# Antibody variants against the Frankiaceae toxin RelE

How does one antibody surface satisfy both acidic and greasy side chains? The largely helical site considered here, on the addiction module toxin RelE from Frankiaceae, has both. Carboxylates need polar partners when they lose their surrounding water, while hydrocarbon needs a close fit. Everything said here about structures and binding comes from computational prediction, not measurement.

Target sequence: MIVDWTGEFDRWLTRAEDQGGRLLAVVVALLQALAELPARPTEESATFKRVRQARRHELWRVAHPFEPDVAVRIICWFPEDDRVVLALIGFDKKPIGDVFYASASARGEALVDAWLRRQEGGAQ

Starting antibody Fv: VH: QVQLVQSGAEVKKPGASVKVSCKAFGYNVFFSAMHWVRQAPGQGLEWVGWIHFSTGSTNYAQKFQGRVTMTRDTSISTAYMELSRLRSDDTAVYYCARSTHVPLADDIWGQGTMVTVSS VL: DIQMTQSPSSVSASVGDRVTIACRASESVDDYLNWYQQRPGKAPQLLIYAATKLQSGVPSRFSGSGSGTDFTLTINSLQPEDFATYYCQQRLKPPVTFGGGTKLEIK

The two are predicted to dock like this:
């Protein structure tokens, strides 16, 4: 799939790149996992799970497929163009239950809304 | 098609400064970074630093810290590298290269800009 | 800083030969190791990324292997256009560093 991302994700990715080392290695591995998807997931796996707190857009999170204790996660969304996945938010702290994902999903859905308005704005 | 086009060759005297430009075509630069790499005649590749277009954030190799300044103008898809207090051992071809994250690589390079520093 | 050591510094081979170039990192770079080809008078071009993956448009006679600290570029059935200098590069950790290069001479 083609991996695209938001300005918020870009700023987070820039910080990871400036640090280098393990954080960068994990972030790139998660982006590579998105790029290697043949199509949007239809079932959950250790790597790809739905964000249950998202109510307006189907959000997914990607996690390291072989190191479940690695805290890094990327929240993503699949536009109707089945060739594209949009990375919305990255975080490098262990998520703490429903409160964290409620906040992350609300922000992720706002980013999807903004992205969709930009697509319509080409017509505006 | 994606390409990077650099400014023309420069001849400078020791102590002067040089500013090399790199204009990007065929892709959106906003979320990308530009690397700068130099190559002295008959020598290998040496990383100078990078700049992120969206933030203007830079990272310089220690050797160039205090002498190099990288800037960009996103509205014209152009990155700049300025090297000050030039010495004869700064004589090199200076390349810009597009940085990617998937893959983590530099996939498109400019044609290079020869900078000659001589008395 | 991560030092990248390439060997040999030059190699002479005939068309049709198999050539192997080694690259060693001073500490693990996982698979964040790239190979570039630079033909005389030209900019470098990406050949191999992530240690083993072939860049689009690169002939299948090129291959990369290794992970961690020890990496190899292999050219099978050498062609006249493969006359160039080859560089490895680590991208895991700034400063970005290159190997010293391997000049491949055909004949």
């Amino acid at each position: 799939m083609i991996v695209d991302w938001t300005g918020e994700f870009d700023r987070w990715l820039t910080r990871a790149e400036d640090q280098g080392g393990r954080l960068l290695a994990v972030v790139v591995a998660l982006l590579q996992a998105l790029a290697e998807l043949p199509a949007r997931p239809t079932e959950e796996s250790a790597t790809f799970k739905r964000v249950r707190q998202a109510r307006r857009h189907e959000l997914w999170r990607v996690a390291h497929p072989f190191e479940p204790d690695v805290a890094v996660r990327i929240i993503c969304w699949f536009p109707e163009d089945d060739r594209v996945v949009l990375a919305l938010i990255g975080f490098d702290k262990k998520p703490i239950g429903d409160v964290f994902y409620a906040s992350a999903s609300a922000r992720g859905e706002a980013l999807v809304d903004a992205w969709l308005r930009r697509q319509e704005g080409g017509a505006q | 098609q994606v390409q990077l086009v650099q400014s023309g060759a420069e001849v400078k005297k020791p102590g002067a400064s040089v500013k090399v430009s790199c204009k990007a075509f065929g892709y959106n630069v906003f979320f990308s970074a530009m690397h700068w790499v130099r190559q002295a005649p008959g020598q290998g590749l040496e990383w100078v630093g990078w700049i992120h277009f969206s933030t203007g954030s830079t990272n310089y190799a220690q050797k160039f810290q205090g002498r190099v300044t990288m800037t960009r103008d996103t509205s014209i898809s152009t990155a700049y590298m300025e090297l000050s207090r030039l010495r004869s051992d700064d004589t090199a071809v200076y390349y810009c290269a597009r940085s990617t994250h998937v893959p983590l690589a530099d996939d498109i390079w400019g044609q290079g800009t020869m900078v000659t520093v001589s008395s | 800083d991560i030092q990248m050591t390439q060997s040999p510094s030059s190699v002479s081979a005939s068309v049709g030969d198999r050539v192997t170039i080694a690259c060693r990192a001073s500490e693990s770079v996982d698979d964040y190791l790239n190979w570039y080809q630079q033909r005389p008078g030209k900019a470098p071009q990406l050949l191999i990324y992530a240690a083993t993956k072939l860049q689009s448009g690169v002939p299948s006679r090129f291959s990369g292997s290794g992970s961690g600290t020890d990496f190899t570029l292999t050219i099978n059935s050498l062609q006249p256009e493969d006359f160039a200098t080859y560089y490895c590069q680590q991208r895991l950790k700034p400063p970005v560093t290159f190997g010293g290069g391997t000049k491949l001479e055909i004949k």

Antibody residues carry H: for heavy chain or L: for light chain, and unprefixed residues belong to RelE. Numbering is sequential along each chain. Each design is built from, and compared with, the best so far, called the template.

Design 1. H:Leu104→His replaces a side chain lying against Leu24 and Val28. L:Tyr32→Phe alters a ring that touches Ala25 and Val28 and hydrogen-bonds to the Ala25 backbone. This variant, modelled in complex with the target, is seemingly a much weaker binder. No reliable pose emerges, so the lost hydroxyl, the new imidazole or both could be responsible.

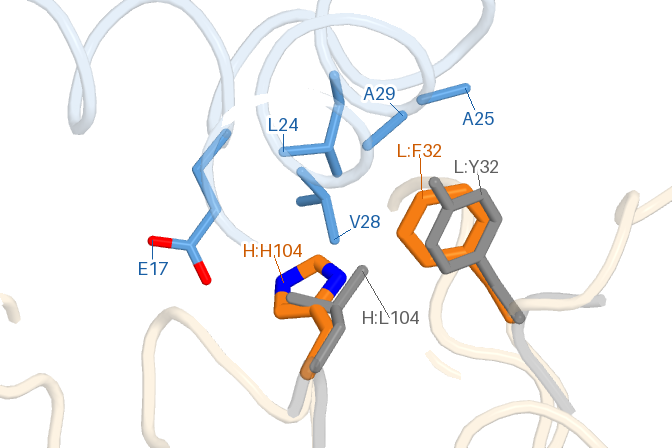
L:Tyr32→Phe and H:Leu104→His are laid onto the template's pose near Glu17, Leu24, Ala25 and Val28, with old side chains gray, new ones orange and target residues blue. The close-ups each come from a single predicted structure, whose polar contacts are dashed; the discussion ignores those that don't recur across predictions.

Design 2. H:Asn59→Arg and L:Arg91→Gly change residues that graze Asp18 and Leu24, respectively. H:Leu104→Gln replaces the leucine on Leu24 and Val28, and L:Lys53→Leu a lysine without a regular partner. Basically, these mutations push predicted binding far downward. The complex is too uncertain to show why, although glycine can loosen a loop.

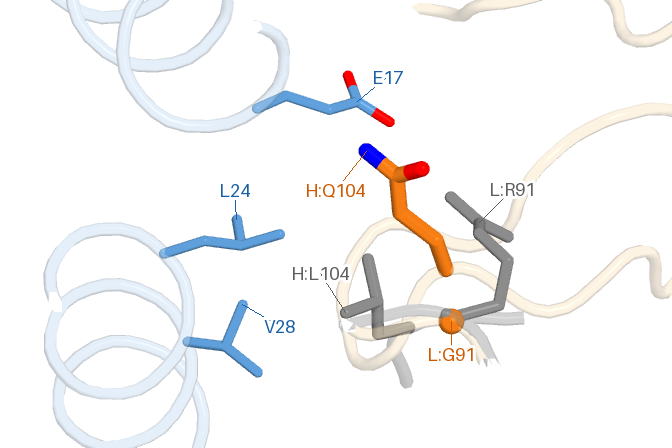
H:Leu104→Gln and L:Arg91→Gly are overlaid on the template's pose near Glu17, Leu24 and Val28.

Design 3. H:Trp50→Gln replaces an indole that rests on Glu17 and hydrogen-bonds to Asp18, while H:Ser57→Tyr enlarges a residue brushing Thr14 and Asp18. Given these mutations, the model would expect diminished binding. The new contacts are unresolved, but losing the broad ring or crowding its neighborhood could each be costly.

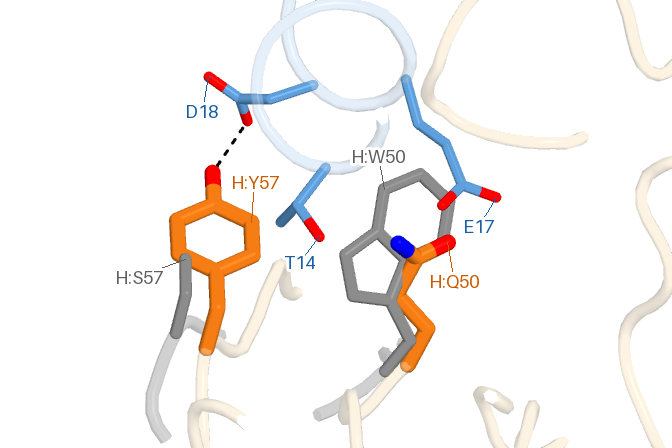
H:Trp50→Gln and H:Ser57→Tyr appear with Thr14, Glu17 and Asp18.

Design 4. H:Ser54→Met replaces a hydrogen-bond partner of Asp10, and L:Lys53→Asn changes the unengaged lysine. Modelled with RelE, this variant seems a far weaker binder, so the starting antibody remains the template. No pose is dependable, but methionine is the likelier cause, being bulkier than serine and unable to donate that bond.

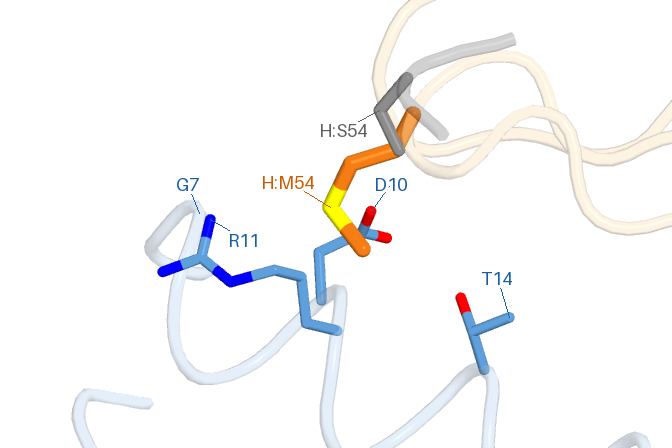
H:Ser54→Met is laid onto the template's pose beside Gly7, Asp10, Arg11 and Thr14.

Design 5. L:Asp31→Phe changes a residue with no lasting contact, and L:Leu92→Tyr one that meets Gly21 through packing and a backbone-to-backbone hydrogen bond. The pair pushes predicted binding upward and gives a new template. L:Tyr92 keeps both interactions, reaches Ala25 and hydrogen-bonds to the Arg22 backbone, while L:Lys93 settles against Gly20. L:Phe31 finds no consistent partner, so better coverage of the glycine loop is a plausible explanation, though neither mutation is tested alone.

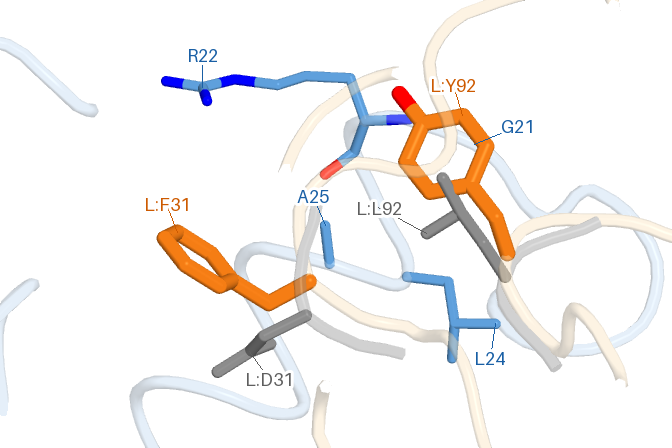
L:Leu92→Tyr and L:Asp31→Phe are shown with Gly21, Arg22, Leu24 and Ala25.

Design 6. H:Phe31→Ser removes a ring spanning Trp5, Thr6, Gly7 and Asp10, and H:Pro103→Lys changes a residue without stable contacts. L:Tyr32→Asn shortens the partner of Ala25 and Val28, and L:Tyr92→Phe alters the residue bonded to the Arg22 backbone. Given all four, the model would expect improved binding, and they are carried forward. H:Ser31 keeps only Trp5, L:Asn32 only Ala25, H:Lys103 skims Gln32, and L:Phe92 covers Gly21, Arg22 and Ala25. Elsewhere, hydrogen bonds join H:Ser57 to Asp18 and the H:Val102 backbone to Gln32, and L:Asp30 meets Ala25. An overall resettling may outweigh the local losses.

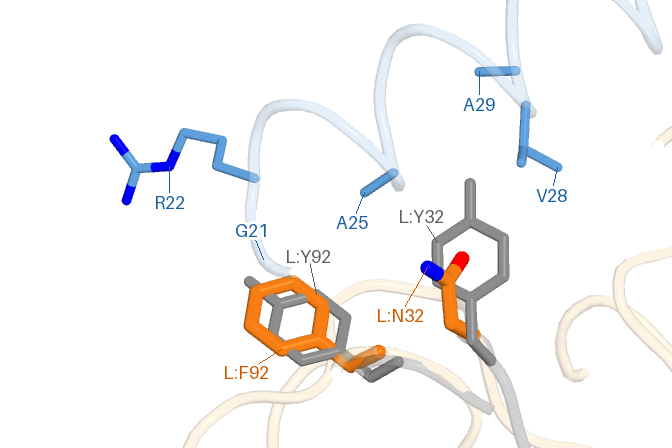
L:Tyr92→Phe and L:Tyr32→Asn appear beside Gly21, Arg22, Ala25 and Val28.

Design 7. H:Ser54→Asn and H:Val102→Phe change the partners of Asp10 and Gln32, respectively. L:Lys53→Ser replaces a lysine now salt-bridged to Glu36, and L:Phe92→Tyr alters the ring over Gly21, Arg22 and Ala25. The modelled variant is seemingly a weaker binder. H:Asn54 bonds to the Trp5 backbone, H:Phe102 touches Leu31, Gln32 and Ala35, and L:Tyr92 bonds to the Arg22 backbone. These gains apparently cannot repay the lost salt bridge, the hydrogen bonds to Asp10 and Gln32, and packing on Ala25.

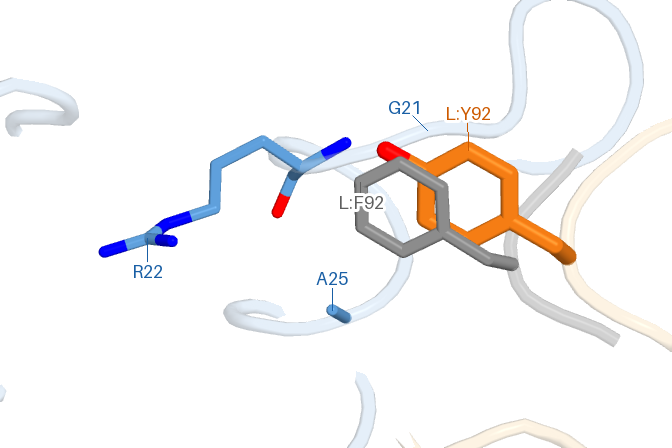
L:Phe92→Tyr is drawn with Gly21, Arg22 and Ala25.

Design 8. L:Phe92→Tyr, at the same ring, accompanies L:Pro94→Tyr, at a proline lightly touching Glu17 through Gly20. Together they push predicted binding sharply downward, leaving no trustworthy pose. Because design 5 accommodates L:Tyr92, suspicion falls on replacing the proline, which may shape the loop or occupy a space too tight for tyrosine.

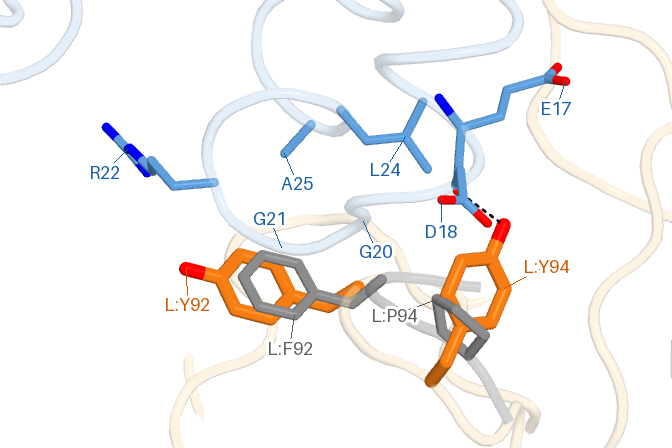
L:Phe92→Tyr and L:Pro94→Tyr appear near Glu17, Asp18, Gly20, Gly21 and Arg22.

Design 9. L:Asn32→Leu changes a residue touching only Ala25, and L:Phe92→Tyr again alters the ring on Gly21, Arg22 and Ala25. Given this pair, the model would expect better binding, and it becomes the template. L:Leu32 contacts Leu24, Ala25 and Val28, while L:Tyr92 trades Ala25 for the Arg22 backbone bond. L:Phe31 now reaches Ala25 and Val28, and H:Leu104 reaches Glu17. Leucine probably suits this nonpolar helix face better than an amide does.

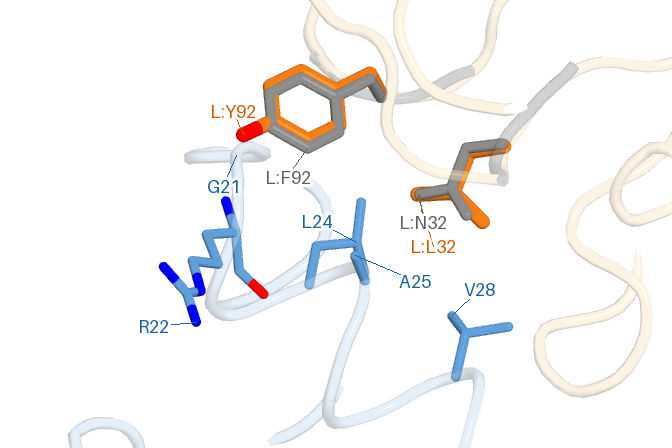
L:Asn32→Leu and L:Phe92→Tyr are shown with Gly21, Arg22, Leu24, Ala25 and Val28.

Design 10. H:Ser31→Tyr replaces a serine that touches Trp5 and now hydrogen-bonds to it, and H:His52→Arg a histidine against Thr14. In the modelled complex, this variant seems about as strong a binder, so the template stays. H:Tyr31 contacts Trp5 and Asp10 and bonds to the Gly7 backbone, while H:Arg52 forms salt bridges with Glu17 and Asp18. However, H:Val102 loses contact with Trp5, and H:Leu104 with Glu17. Those losses and the cost of desolvating charges may cancel the gains.

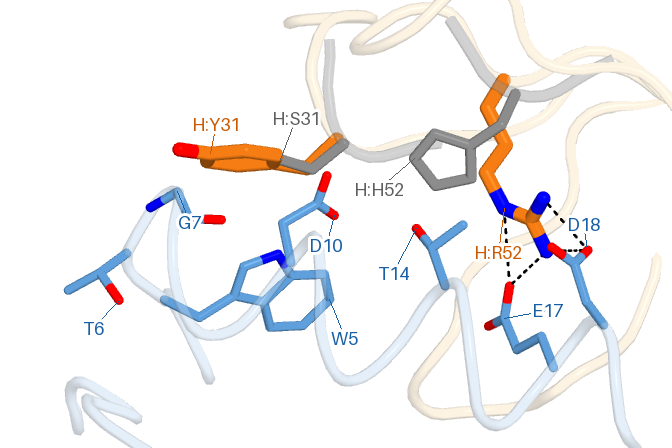
H:Ser31→Tyr and H:His52→Arg appear with Trp5, Gly7, Asp10, Thr14, Glu17 and Asp18.

Design 11. H:Leu104→Tyr replaces the leucine on Glu17, Leu24 and Val28, and L:Leu32→Tyr the one on Leu24, Ala25 and Val28. Basically, the pair drives predicted binding far downward. The antibody cannot be placed with confidence. Since the starting antibody accommodates L:Tyr32, the trouble may be H:Tyr104, or two rings competing for one patch.

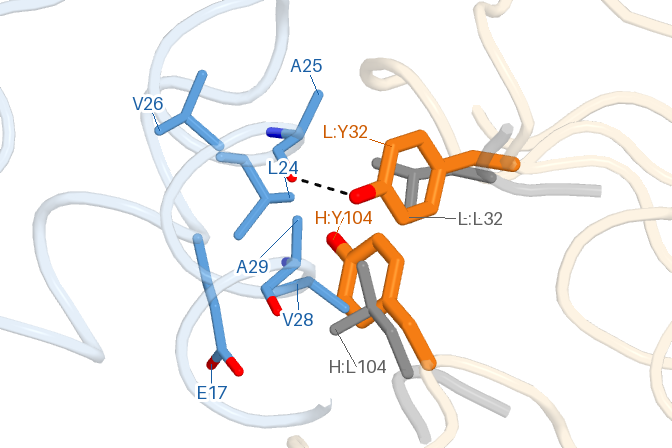
H:Leu104→Tyr and L:Leu32→Tyr are drawn near Glu17, Leu24, Ala25 and Val28.

Design 12. H:His101→Gln changes a residue that lies against Trp5, Leu13 and Glu17 and hydrogen-bonds to the last. H:Leu104→Trp enlarges the neighbor of Glu17, Leu24 and Val28. Given both, the model would expect essentially unaltered binding, and neither is kept. H:Gln101 retains Trp5 and Leu13 but loses Glu17, H:Trp104 preserves the leucine's contacts, and H:Val102 leaves Trp5. A large ring can evidently fit here, perhaps offsetting the lost bond.

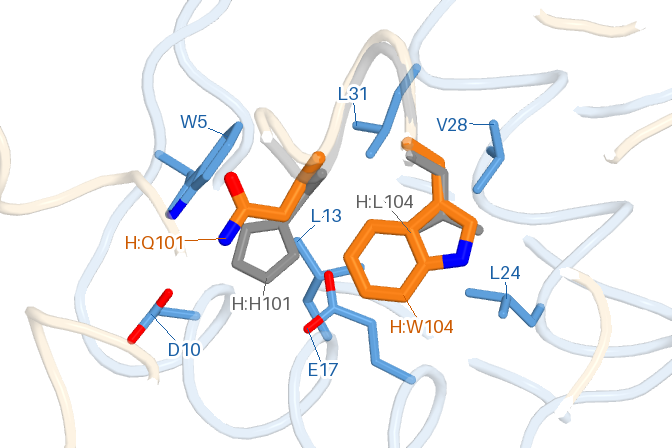
H:His101→Gln and H:Leu104→Trp appear among Trp5, Leu13, Glu17, Leu24 and Val28.

Design 13. L:Tyr49→Asn changes a framework residue grazing Gln32, and L:Tyr92→Met replaces the ring on Gly21 and Arg22. This variant, modelled with the target, looks like a weaker binder. L:Asn49 still grazes Gln32, whereas L:Met92 holds Gly21 but gives up both packing and hydrogen bonding with Arg22, the likelier source of the decline.

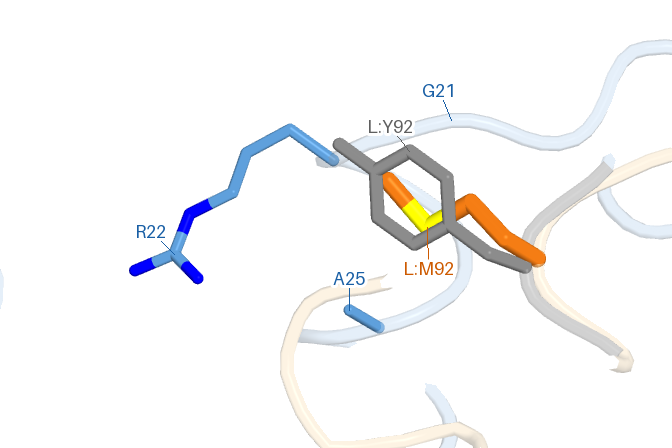
L:Tyr92→Met is shown beside Gly21, Arg22 and Ala25.

Design 14. L:Asp30→Trp enlarges a residue touching Ala25, and L:Tyr92→Phe removes the hydroxyl bonded to the Arg22 backbone. These mutations move predicted binding hardly at all, and the template stands. L:Trp30 spreads over Arg22, Ala25 and Val26, and L:Phe92 over Gly21, Arg22 and Ala25. The extra packing may simply balance the missing bond.

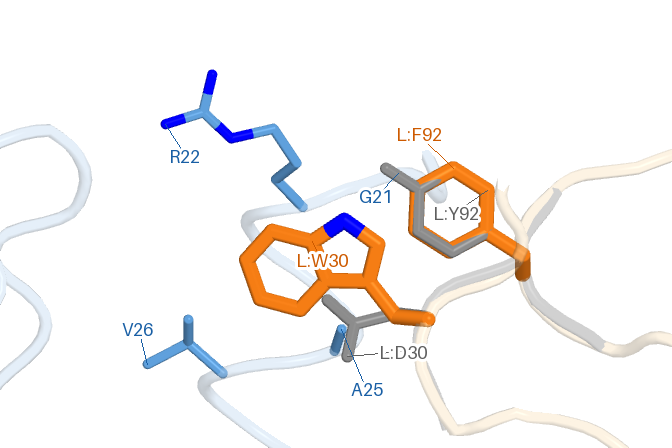
L:Asp30→Trp and L:Tyr92→Phe appear with Gly21, Arg22, Ala25 and Val26.

Design 15. H:Lys103→Val changes a residue skimming Gln32, and H:Leu104→Ile reshapes the one on Glu17, Leu24 and Val28. L:Phe31→Ser replaces the ring on Ala25, Val28 and Ala29, and L:Tyr92→Ser the ring on Gly21 and Arg22. Given these four, the model would expect diminished binding. H:Val103 makes only glancing contacts, H:Ile104 misses Leu24, L:Ser31 disengages, and L:Ser92 only hydrogen-bonds to Gly21. The bonds from H:His101 to Glu17 and H:Val102 to Gln32 also vanish, so the cost is probably shared.

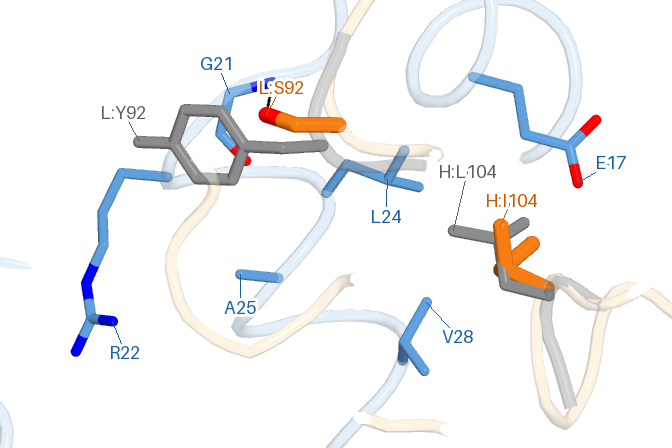
L:Tyr92→Ser and H:Leu104→Ile are drawn with Glu17, Gly21, Arg22, Leu24 and Val28.

Design 16. H:His101→Arg replaces the histidine on Trp5, Leu13 and Glu17, and H:Leu104→Glu the leucine on Glu17, Leu24 and Val28. The modelled variant is seemingly a stronger binder and becomes the template. H:Arg101 keeps Trp5 and Leu13, forms salt bridges with Asp10 and Glu17, and hydrogen-bonds to Thr14, while H:Asn59 gains a bond to Asp18. H:Glu104 touches Val28 and Glu17, bringing two negative charges close. The arginine's network plausibly outweighs that repulsion, but the glutamate's own effect is unknown.

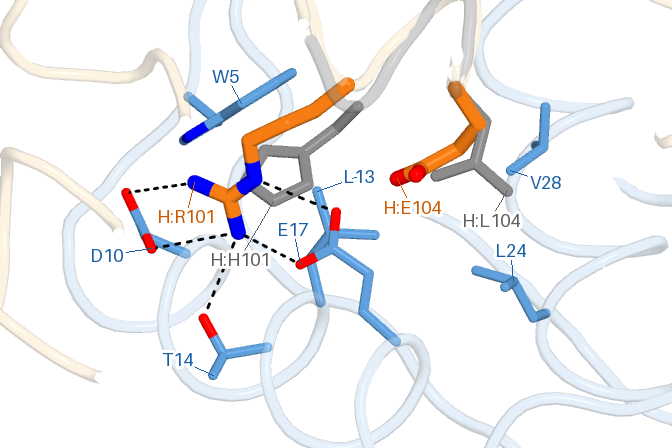
H:His101→Arg and H:Leu104→Glu appear with Trp5, Asp10, Leu13, Thr14, Glu17 and Val28.

Design 16 is the best overall, with a confidently modelled interface and predicted binding far above the starting antibody's. Its net mutations are H:Phe31→Ser, H:His101→Arg, H:Pro103→Lys, H:Leu104→Glu, L:Asp31→Phe, L:Tyr32→Leu and L:Leu92→Tyr.

Final antibody Fv: VH: QVQLVQSGAEVKKPGASVKVSCKAFGYNVFSSAMHWVRQAPGQGLEWVGWIHFSTGSTNYAQKFQGRVTMTRDTSISTAYMELSRLRSDDTAVYYCARSTRVKEADDIWGQGTMVTVSS VL: DIQMTQSPSSVSASVGDRVTIACRASESVDFLLNWYQQRPGKAPQLLIYAATKLQSGVPSRFSGSGSGTDFTLTINSLQPEDFATYYCQQRYKPPVTFGGGTKLEIK

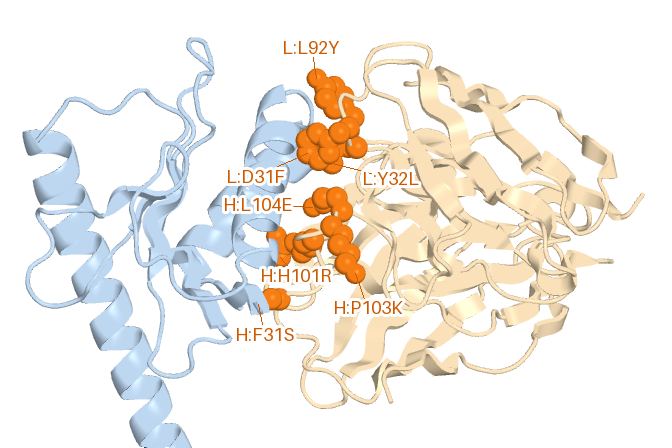
The whole final complex shows RelE in pale blue and the antibody in pale orange, with side chains that differ from the start as orange spheres.

What does RelE want from a binder? Along its acidic helix, the predictions favor a long cation, H:Arg101, that lies across Trp5 and Leu13 while reaching Asp10 and Glu17. Around it they favor hydrogen-bonding side chains such as H:His52, H:Ser54 and H:Asn59, with the broad ring of H:Trp50 over Glu17 and Asp18.

From Leu24 to Gln32, they favor nonpolar cover from L:Phe31, L:Leu32 and H:Val102, flanked by charge pairs joining L:Asp30 to Arg22 and L:Lys53 to Glu36. At the glycine loop they favor an aromatic residue, L:Tyr92 or L:Phe92, with its backbone bonded to Gly21.

The predictions disfavor designs that strip those light-chain rings or carry H:Gln50, H:Met54 or L:Tyr94. Position H:104 follows no simple rule of size or polarity: leucine, tryptophan and glutamate occur in designs that hold up, while histidine, glutamine, tyrosine and isoleucine occur in designs predicted to bind less well. Every design combines mutations, so each of these preferences remains an inference.